The target is the HerA helicase central domain-containing protein from Rhodospirillales, possibly one domain of it: MCLGKSGSGKSTLARSWVTKEKRVLIFDPNGEDAWAKGAVVTEDRAELVELVSKPGRVRICWRGVMTGGEGAFEFANRCAWAGEDMFVVWDEVDRFTDPMKLPPVADNLVQAGRHRGLHIIACSRRPYRMNRTLTALATRMAIFRTTEPRDLRYFGDYVGEAASQLPTLRDYHALDWVEAGVSVKKSPFR
The binder is a 65-residue minibinder, and this is the starting design, the first parent: FDQARFKRFLVKLQRYVRQNMDVNGAEMDDLLLFGLQAFRQYGDYLNDLEIIMKAVEMFREYKAQ

In silico complex, binder last:
């Protein structure tokens, strides 16, 4: 998971995690040029179904979520499930999820997606609004500069006193939490 | 799996559904994904119209649950 303020390095790190992966589905609700690079950009549901059905290498920038809300989010999650063996990037995931409840298909991807070769990468600028199941099931979080008090209280539950470092982190530096501990790391591309 | 045929198949599926069925957007989403399922299962054996009818059958069974 990549968390923190806009411009802190979270999208850059998330992109680095999928740069070399063969099968990638990106949810791009903001229409970012960096996500479109090397990808087929689409807002068309039938085209998305066609693209995930391809064997082997495919890179898709799904922009149906720019206007389609939870319905477009869940449809693309169903496409990922049908396509198999994909890295799924949920950029701005808090826009489509409730703190207390994941949409049903997204929940299925998180709970059972590994059995179909699905790997979930979630990014959020508003972690206190993010679904608690996502953070509870995360094996790794990269927490970038964070200044909003509600976000800081949220992260205190995971990293304890280390959360006090978050307001002053440099751009492209993060607290790297894994289930075994926490450390500060620089993004590999910045 | 014949990718070019599948792309054309999806156009035909959407046209069939719009002309012959009264479905909402969520039901069209269902039919697109049943279309993929049917094409994977029957694409080597059936023509496109027959595969469309398999997808519609899957949809109707799903709605009957």
């Amino acid at each position: 998971m990549c968390l923190g303020k806009s411009g802190s390095g979270k999208s850059t790190l998330a992109r680095s995690w999928v740069t070399k992966e063969k099968r990638v589905l990106i949810f791009d609700p903001n229409g970012e040029d960096a996500w479109a690079k090397g990808a087929v950009v689409t807002e068309d549901r039938a085209e998305l179904v066609e693209l995930v059905s391809k064997p082997g290498r495919v890179r898709i920038c799904w922009r149906g979520v720019m206007t389609g809300g939870e319905g477009a989010f869940e449809f693309a999650n169903r496409c990922a499930w049908a396509g198999e063996d994909m890295f799924v990037v949920w950029d701005e995931v808090d826009r489509f999820t409730d703190p207390m409840k994941l949409p049903p298909v997204a929940d299925n991807l998180v709970q059972a997606g590994r059995h179909r070769g699905l790997h979930i990468i979630a990014c959020s600028r508003r972690p206190y609004r993010m679904n608690r199941t996502l953070t509870a099931l995360a094996t790794r979080m990269a927490i970038f500069r964070t200044t909003e008090p509600r976000d800081l209280r949220y992260f205190g539950d995971y990293v304890g006193e280390a959360a006090s470092q978050l307001p002053t982190l440099r751009d492209y530096h993060a607290l790297d939490w894994v289930e075994a501990g926490v450390s500060v790391k620089k993004s590999p591309f910045r | 799996f014949d990718q070019a045929r599948f792309k054309r198949f999806l156009v035909k599926l959407q046209r069939y559904v719009r002309q012959n069925m009264d479905v909402n957007g969520a039901e069209m989403d269902d039919l697109l994904l049943f279309g993929l399922q049917a094409f994977r299962q029957y694409g080597d054996y059936l023509n496109d119209l027959e595969i469309i009818m398999k997808a519609v059958e899957m949809f109707r069974e799903y709605k009957a649950q």

The site is mostly helical. The target offers Arg45, Ala46, Val49, Glu50, Ser53, Phe75, Arg78, Cys79, Ala82 and Gly83 from helices, with Lys54 and Pro55 in a loop. It therefore mixes an oily surface with two positive arginines and a negative glutamate.

The binder meets it with two helices. On helix 1, Gln3 hydrogen-bonds to the target's Glu50, including its backbone, and to Ser53, while Phe6, Lys7 and Leu10 lie nearby. On helix 2, Asp29 and Asp30 form salt bridges with the target's Arg45 and Arg78, Leu32, Leu33 and Leu36 cover oily ground, and Arg40 hydrogen-bonds to the backbone of Ala82. Phe1, ahead of helix 1, touches Ser53.

None of these binders has been made or tested; structures and binding effects alike are computed predictions. Each variant is compared with the parent, the best design so far, and replaces it only if predicted to be better.

Would you please tell me where the variant with glutamine 3 to histidine and phenylalanine 6 to asparagine stands relative to the parent in terms of binding the target?

Result: Far behind the parent, by prediction, so the parent stays. Gln3 hydrogen-bonds to the target's Glu50 and Ser53 and touches Lys54; Phe6 covers Val49, Glu50 and Ser53. The variant has no reliable predicted placement, so its new contacts can't be read. Asparagine is small and polar, probably a poor substitute for phenylalanine beside Val49, but the two mutations can't be separated.

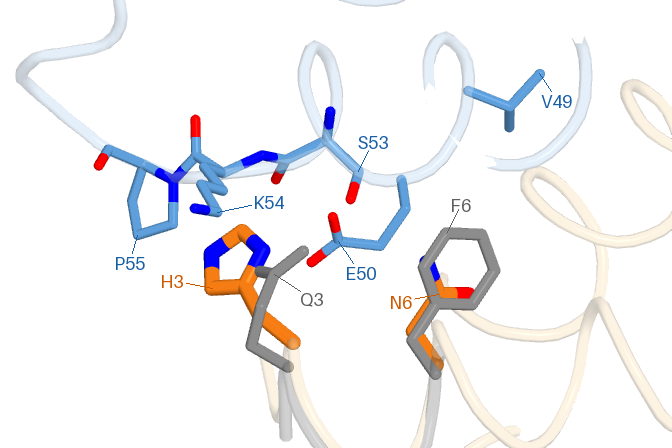
Glutamine 3 to histidine and phenylalanine 6 to asparagine, laid onto the earlier design's pose near the target's Val49, Glu50, Ser53, Lys54 and Pro55; old side chains are gray, new ones orange and target residues blue. These views use one predicted model apiece and draw its polar contacts as dashes; the discussion ignores those that don't recur across predictions.

Does leucine 10 to methionine give this binder better affinity for the target than the parent has?

Result: No, poorer predicted affinity, and the parent stays. On helix 1, Leu10 sits against the target's Val49 and Glu50. Met10 keeps Val49, gives up Glu50 and reaches Ala46, while the binder's Asp29 loses its close packing with Arg45. Both side chains are oily, so the likelier issue is fit: methionine is more flexible and seems to settle less well here.

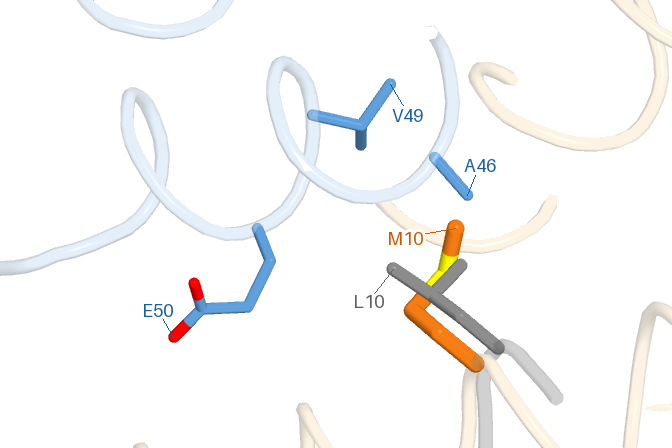
Leucine 10 to methionine, with the target's Ala46, Val49 and Glu50.

Is the set glycine 43 to glutamine, methionine 53 to glutamine and glutamate 61 to alanine an upgrade?

Result: Yes, a predicted upgrade, and all three mutations carry forward into the new parent. Residue 43 is in a loop and residues 53 and 61 are on helix 3; none has a steady contact with the target before or after. The contacts therefore don't explain the gain. An indirect effect on the binder's own fold is possible, and nothing shows which mutation matters.

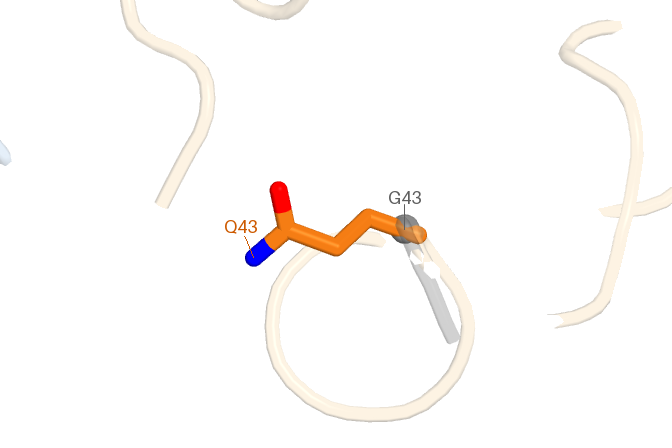
Glycine 43 to glutamine, with no target residue close enough to be drawn.

Is the variant with phenylalanine 1 to methionine and lysine 7 to aspartate a weaker or stronger partner for the target?

Result: Much weaker, it appears from the prediction, and the parent stays. Met1 still touches the target's Ser53, but Asp7 loses Lys7's contact with Glu50. Gln3 also drops its hydrogen bonds to Glu50, and Phe6 leaves Val49. New contacts from Gln3 to Pro55, Leu33 to Val49 and Leu36 to Ala82 don't make up for this. A likely reason is charge: aspartate would repel Glu50, where lysine attracts it.

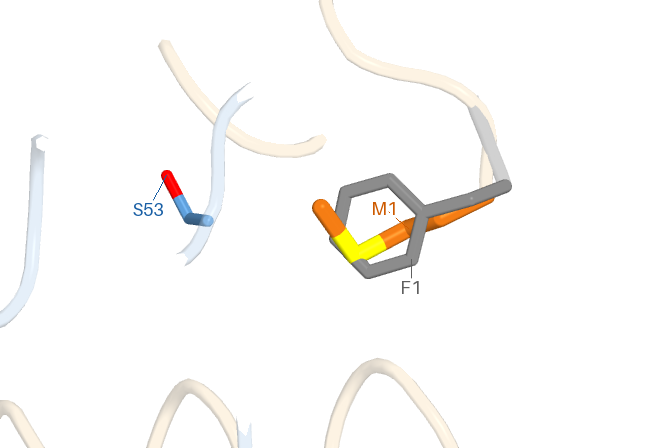
Phenylalanine 1 to methionine, with the old binder laid onto the new pose and the target's Ser53 drawn.

True or false: phenylalanine 6 to tryptophan, aspartate 30 to leucine and leucine 36 to aspartate together would boost the binder's affinity for the target.

Result: False; predicted affinity goes down, and by a lot. The parent stays. Before the change, Phe6 covers the target's Val49, Glu50 and Ser53, Asp30 pairs with Arg78, and Leu36 rests on Val49. The variant's placement is too uncertain to read. The swaps at 30 and 36 remove a charge that suits an arginine and put one beside an oily valine, which probably hurts, though the share of each mutation is unknown.

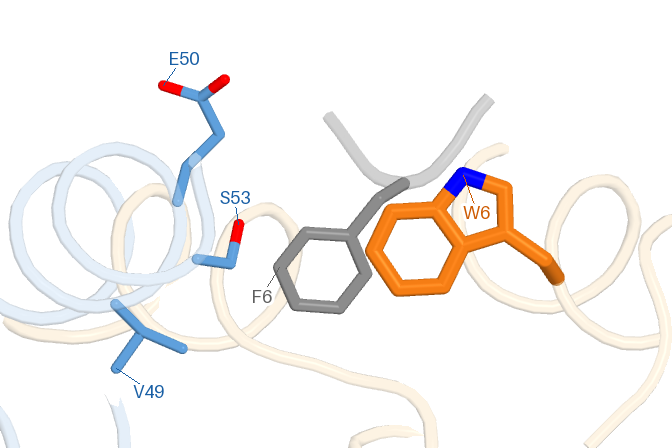
Phenylalanine 6 to tryptophan, laid onto the earlier design's pose near the target's Val49, Glu50 and Ser53.

Say whether phenylalanine 6 to tyrosine, lysine 7 to asparagine and arginine 40 to tyrosine raise binding as a set.

Result: They don't; the prediction is a large drop, and the parent stays. Phe6 covers the target's Val49, Glu50 and Ser53, Lys7 lies on Glu50, and Arg40 hydrogen-bonds to the backbone of Ala82. No dependable pose shows what replaces these contacts. Losing the positive charge of Lys7 beside Glu50 may contribute, but three mutations arrive together and none can be singled out.

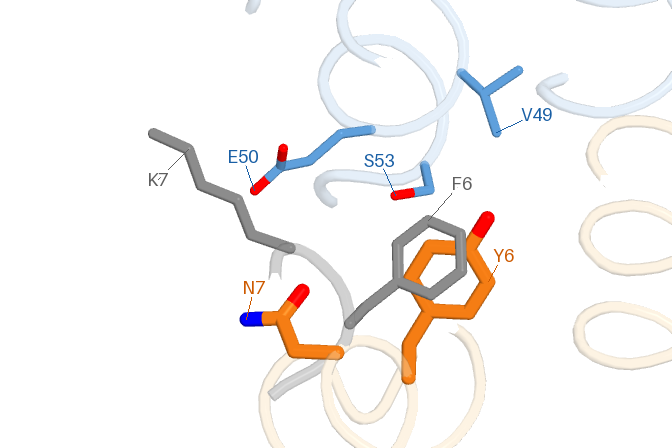
Phenylalanine 6 to tyrosine and lysine 7 to asparagine, near the target's Val49, Glu50 and Ser53.

Where does the variant with aspartate 29 to serine and leucine 32 to valine stand relative to the parent in terms of binding the target?

Result: Far behind it, as modelled, and the parent stays. Asp29 makes a salt bridge with the target's Arg45 and also touches Phe75, while Leu32 covers Arg45 and Ala46. The variant gives no pose worth reading. Serine carries no charge to pair with Arg45, and that is a plausible part of the loss; the shorter valine may add to it.

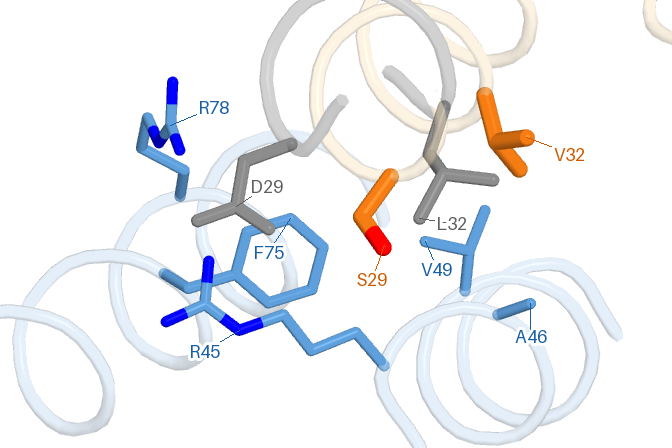
Aspartate 29 to serine and leucine 32 to valine, near the target's Arg45, Ala46, Val49, Phe75 and Arg78.

Does aspartate 29 to glutamate give this binder better affinity for the target than the parent has?

Result: No, far poorer predicted affinity, and the parent stays. This mutation stands alone, so the loss belongs to position 29. Glutamate keeps the negative charge that Asp29 offers the target's Arg45, yet the model finds no trustworthy placement. Charge alone is evidently not enough in the prediction; the longer side chain probably fits badly in this spot.

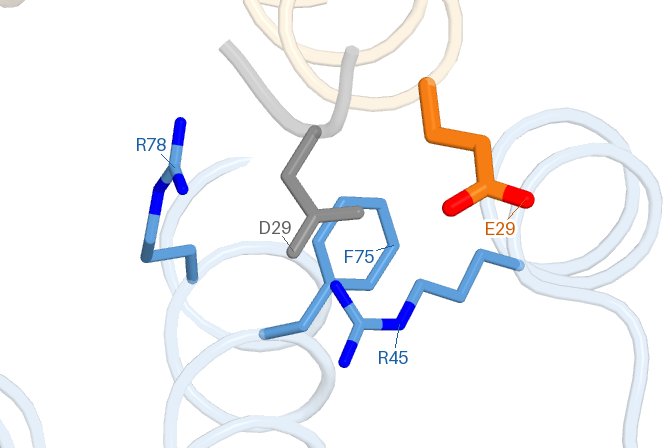
Aspartate 29 to glutamate, near the target's Arg45, Phe75 and Arg78.

Is tyrosine 62 to arginine an upgrade?

Result: Yes, a predicted upgrade, and Arg62 carries forward into the new parent. Tyr62, on helix 3, has no steady contact with the target. Arg62 comes close to the target's Arg78, and two positive charges should repel each other. The one recorded change would thus be expected to count against binding, so the contacts don't explain this gain.

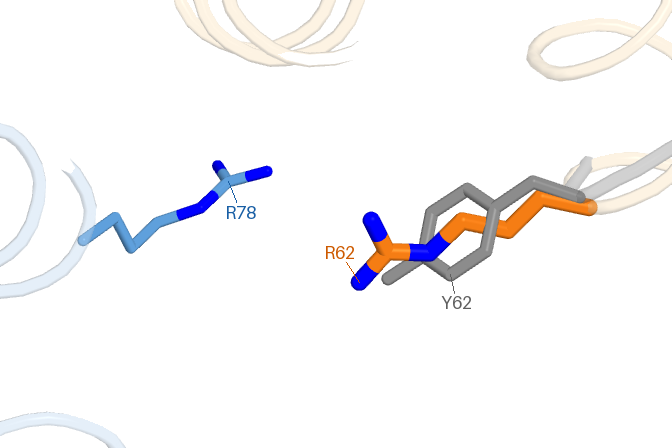
Tyrosine 62 to arginine, near the target's Arg78.

Is the phenylalanine 6 to proline variant a weaker or stronger partner for the target?

Result: Weaker, it appears, and by a wide margin in the prediction; the parent stays. Phe6 lies within helix 1, against the target's Val49, Glu50 and Ser53, and here it changes alone. No firm pose emerges. Proline tends to disrupt a helix and also lacks the aromatic ring, so either effect, or both, could account for the loss.

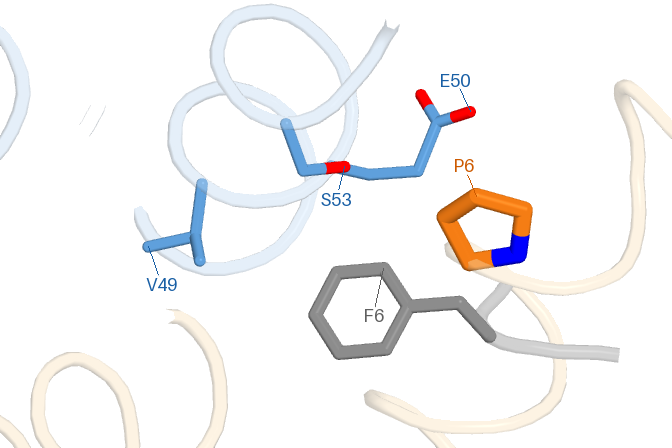
Phenylalanine 6 to proline, near the target's Val49, Glu50 and Ser53.

True or false: asparagine 47 to serine would boost the binder's affinity for the target.

Result: False; predicted affinity stays level, and the parent keeps Asn47. The residue is in a loop and has no steady contact with the target, and neither does Ser47. Exchanging one small polar side chain for another, away from the interface, would be expected to change little.

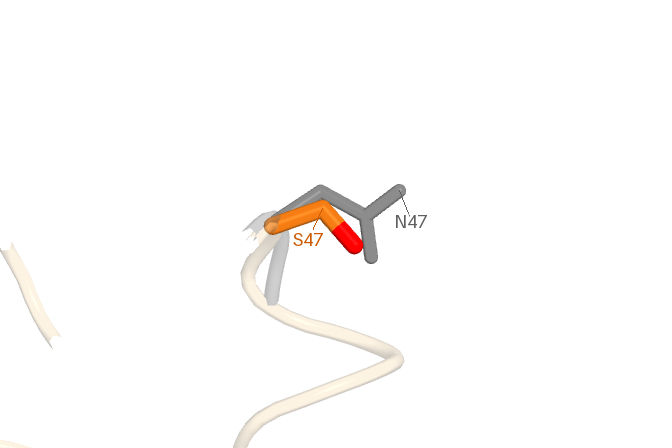
Asparagine 47 to serine, with no target residue close enough to be drawn.

Say whether phenylalanine 1 to methionine together with arginine 62 to lysine raises binding.

Result: It does, by prediction, and both mutations carry forward into the new parent. Met1 makes only a marginal contact with the target's Ser53, where Phe1 sat firmly; the binder's Leu36 now reaches Ser53 as well. Lys62 is still a positive charge near the target's Arg78. The added Leu36 contact may help, but the contacts give no full explanation, and the credit can't be divided.

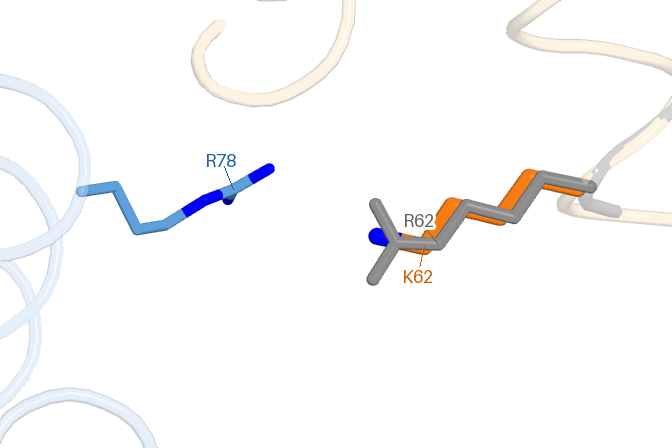
Arginine 62 to lysine, near the target's Arg78.

Would you tell me where the variant with methionine 1 to glutamine, leucine 10 to asparagine and leucine 33 to methionine stands relative to the parent in terms of binding the target?

Result: Far behind, according to the prediction, and the parent stays. Met1 has little contact to lose, but Leu10 lies on the target's Glu50 and Leu33 covers Phe75, Arg78 and Cys79. The new arrangement can't be read with confidence. Replacing oily Leu10 with polar asparagine is one plausible cause, though the three mutations aren't separated.

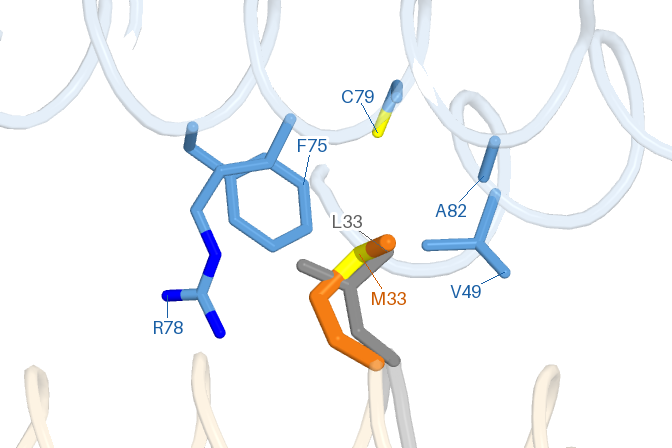
Leucine 33 to methionine, near the target's Val49, Phe75, Arg78, Cys79 and Ala82.

Does aspartate 30 to tyrosine give this binder better affinity for the target than the parent has?

Result: No, poorer predicted affinity, and the parent stays. Asp30 makes a salt bridge with the target's Arg78. Tyr30 still engages that arginine, with a hydrogen bond and contact along its side chain, and Lys62 no longer sits close to it. The likely shortfall is charge: a neutral tyrosine can't replace the attraction between aspartate and arginine.

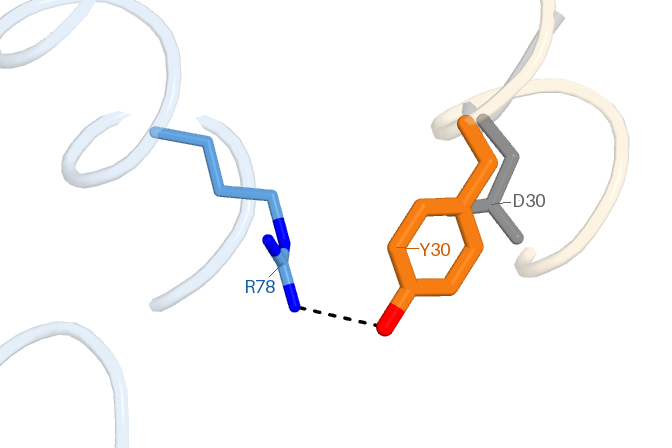
Aspartate 30 to tyrosine, with the target's Arg78.

Is leucine 36 to phenylalanine an upgrade?

Result: No, more of a sidegrade in the prediction, and the parent keeps Leu36. Phe36 holds the target's Val49 and Ser53 and adds Ala82, and Leu10 gains Val49. Meanwhile Gln3 gives up its hydrogen bonds to Glu50, picking up one to the backbone of Ser53 and a contact with Pro55. The larger oily side chain reaches further, but the gains and losses seem to cancel.

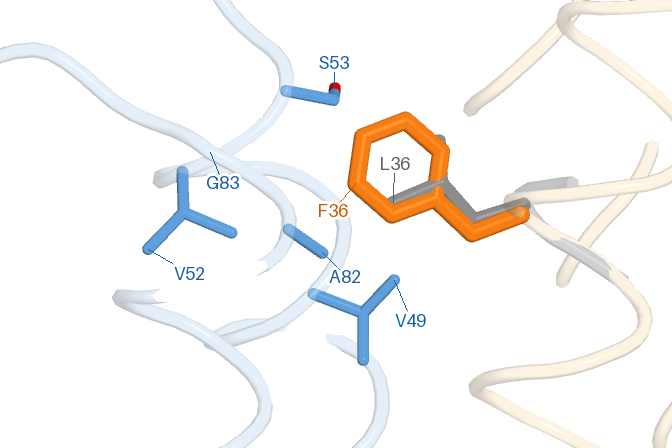
Leucine 36 to phenylalanine, with the target's Val49, Val52, Ser53, Ala82 and Gly83.

Is the variant with lysine 7 to glutamate, leucine 32 to glutamine and lysine 62 to glutamine a weaker or stronger partner for the target?

Result: Much weaker, it appears from the modelling, and the parent stays. Lys7 lies on the target's Glu50, Leu32 on Arg45 and Ala46, and Lys62 near Arg78. No pose is sure enough to show the new contacts. Glu7 would set a negative charge against Glu50, a probable contributor, but the blame can't be shared out among the three.

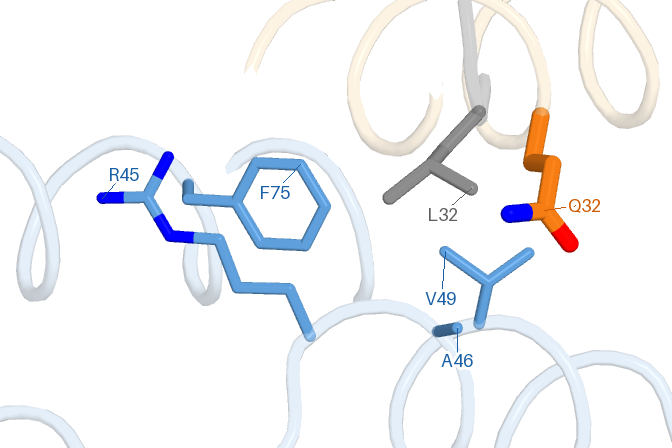
Leucine 32 to glutamine, near the target's Arg45, Ala46, Val49 and Phe75.

True or false: glutamine 3 to glutamate with arginine 40 to leucine would boost the binder's affinity for the target.

Result: False; predicted affinity goes down sharply, and the parent stays. Gln3 hydrogen-bonds to the target's Glu50 and Ser53, and Arg40 to the backbone of Ala82. The variant's pose is unreliable. Glutamate at 3 would probably repel Glu50, and leucine can't make Arg40's hydrogen bond, but which loss weighs more is unknown.

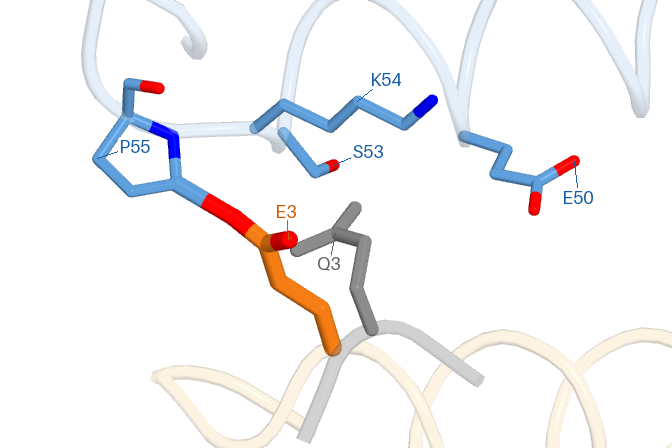
Glutamine 3 to glutamate, near the target's Glu50, Ser53, Lys54 and Pro55.

Say whether aspartate 29 to alanine with leucine 32 to isoleucine raises binding.

Result: It doesn't; it lowers predicted binding by a large margin, and the parent stays. Ala29 still touches the target's Arg45 and Phe75 but has no salt bridge. Ile32 leaves Arg45 and Ala46 for Val49. Gln3 loses its hydrogen bonds to Glu50 and to the Ser53 side chain, gaining one to the Ser53 backbone and a contact with Pro55; Met1 rests more firmly on Ser53. The missing charge at 29 is a likely cause, though not an isolated one.

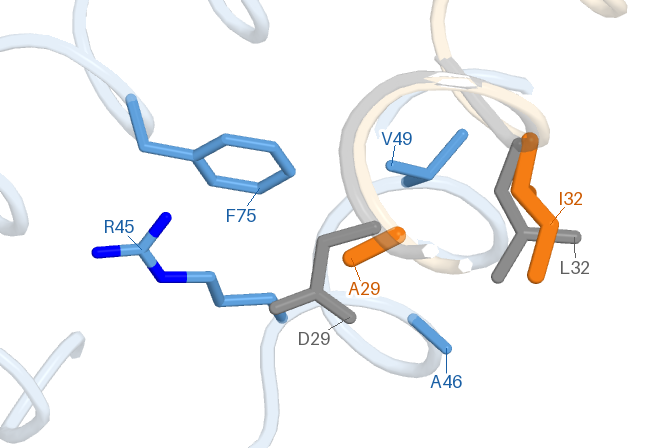
Aspartate 29 to alanine and leucine 32 to isoleucine, with the old binder laid onto the new pose near the target's Arg45, Ala46, Val49 and Phe75.

The best design overall is the parent that still stands, with Met1, Gln43, Gln53, Ala61 and Lys62 in place of the starting residues. It is predicted to bind far better than the start, with a confidently modelled interface: MDQARFKRFLVKLQRYVRQNMDVNGAEMDDLLLFGLQAFRQYQDYLNDLEIIQKAVEMFRAKKAQ

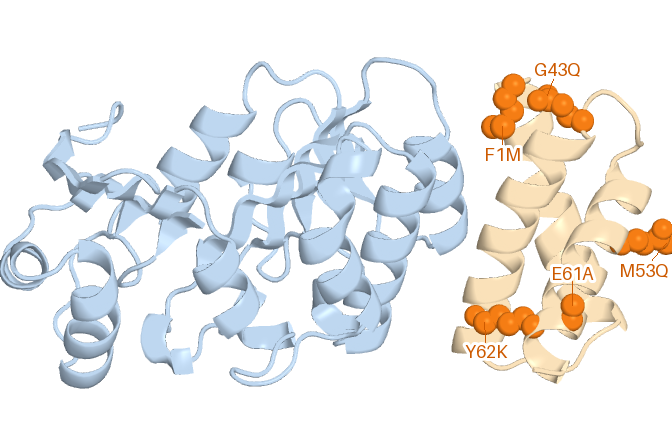
The whole final complex, with the target pale blue, the binder pale orange and the side chains that differ from the start shown as orange spheres.

What does this target want from a binder? The predictions favor a negative side chain of the right length facing each arginine. Aspartate at 29 serves Arg45: glutamate alone does far worse, and serine and alanine fail in company. Aspartate at 30 serves Arg78: tyrosine alone does worse, and leucine fails in company.

Near Glu50, they favor Lys7 and Gln3. Every variant with an acid at either position falls far behind, as do those with asparagine at 7 or histidine at 3, though always alongside other mutations.

For the oily ground around Val49, keep Phe6 and Leu10. Proline at 6 and methionine at 10 each lose on their own; the other replacements lose in combinations. Leucine also remains the choice at 32 and 33, with less certainty because no change there was tried alone. Position 36 accepts leucine or phenylalanine about equally, while aspartate there appears only in a failed set. Arg40 is best kept for its hydrogen bond to Ala82, again on combined evidence.

Away from the main contacts there is room to improve. The trio at 43, 53 and 61 helps as a group, and arginine at 62 helps alone despite lying near Arg78. Lysine at 62 comes with Met1 in a further gain. The contacts don't account for these improvements, so they are better treated as leads than as rules.

Above all, avoid acids beside Glu50, the loss of either aspartate, and proline in helix 1 at position 6.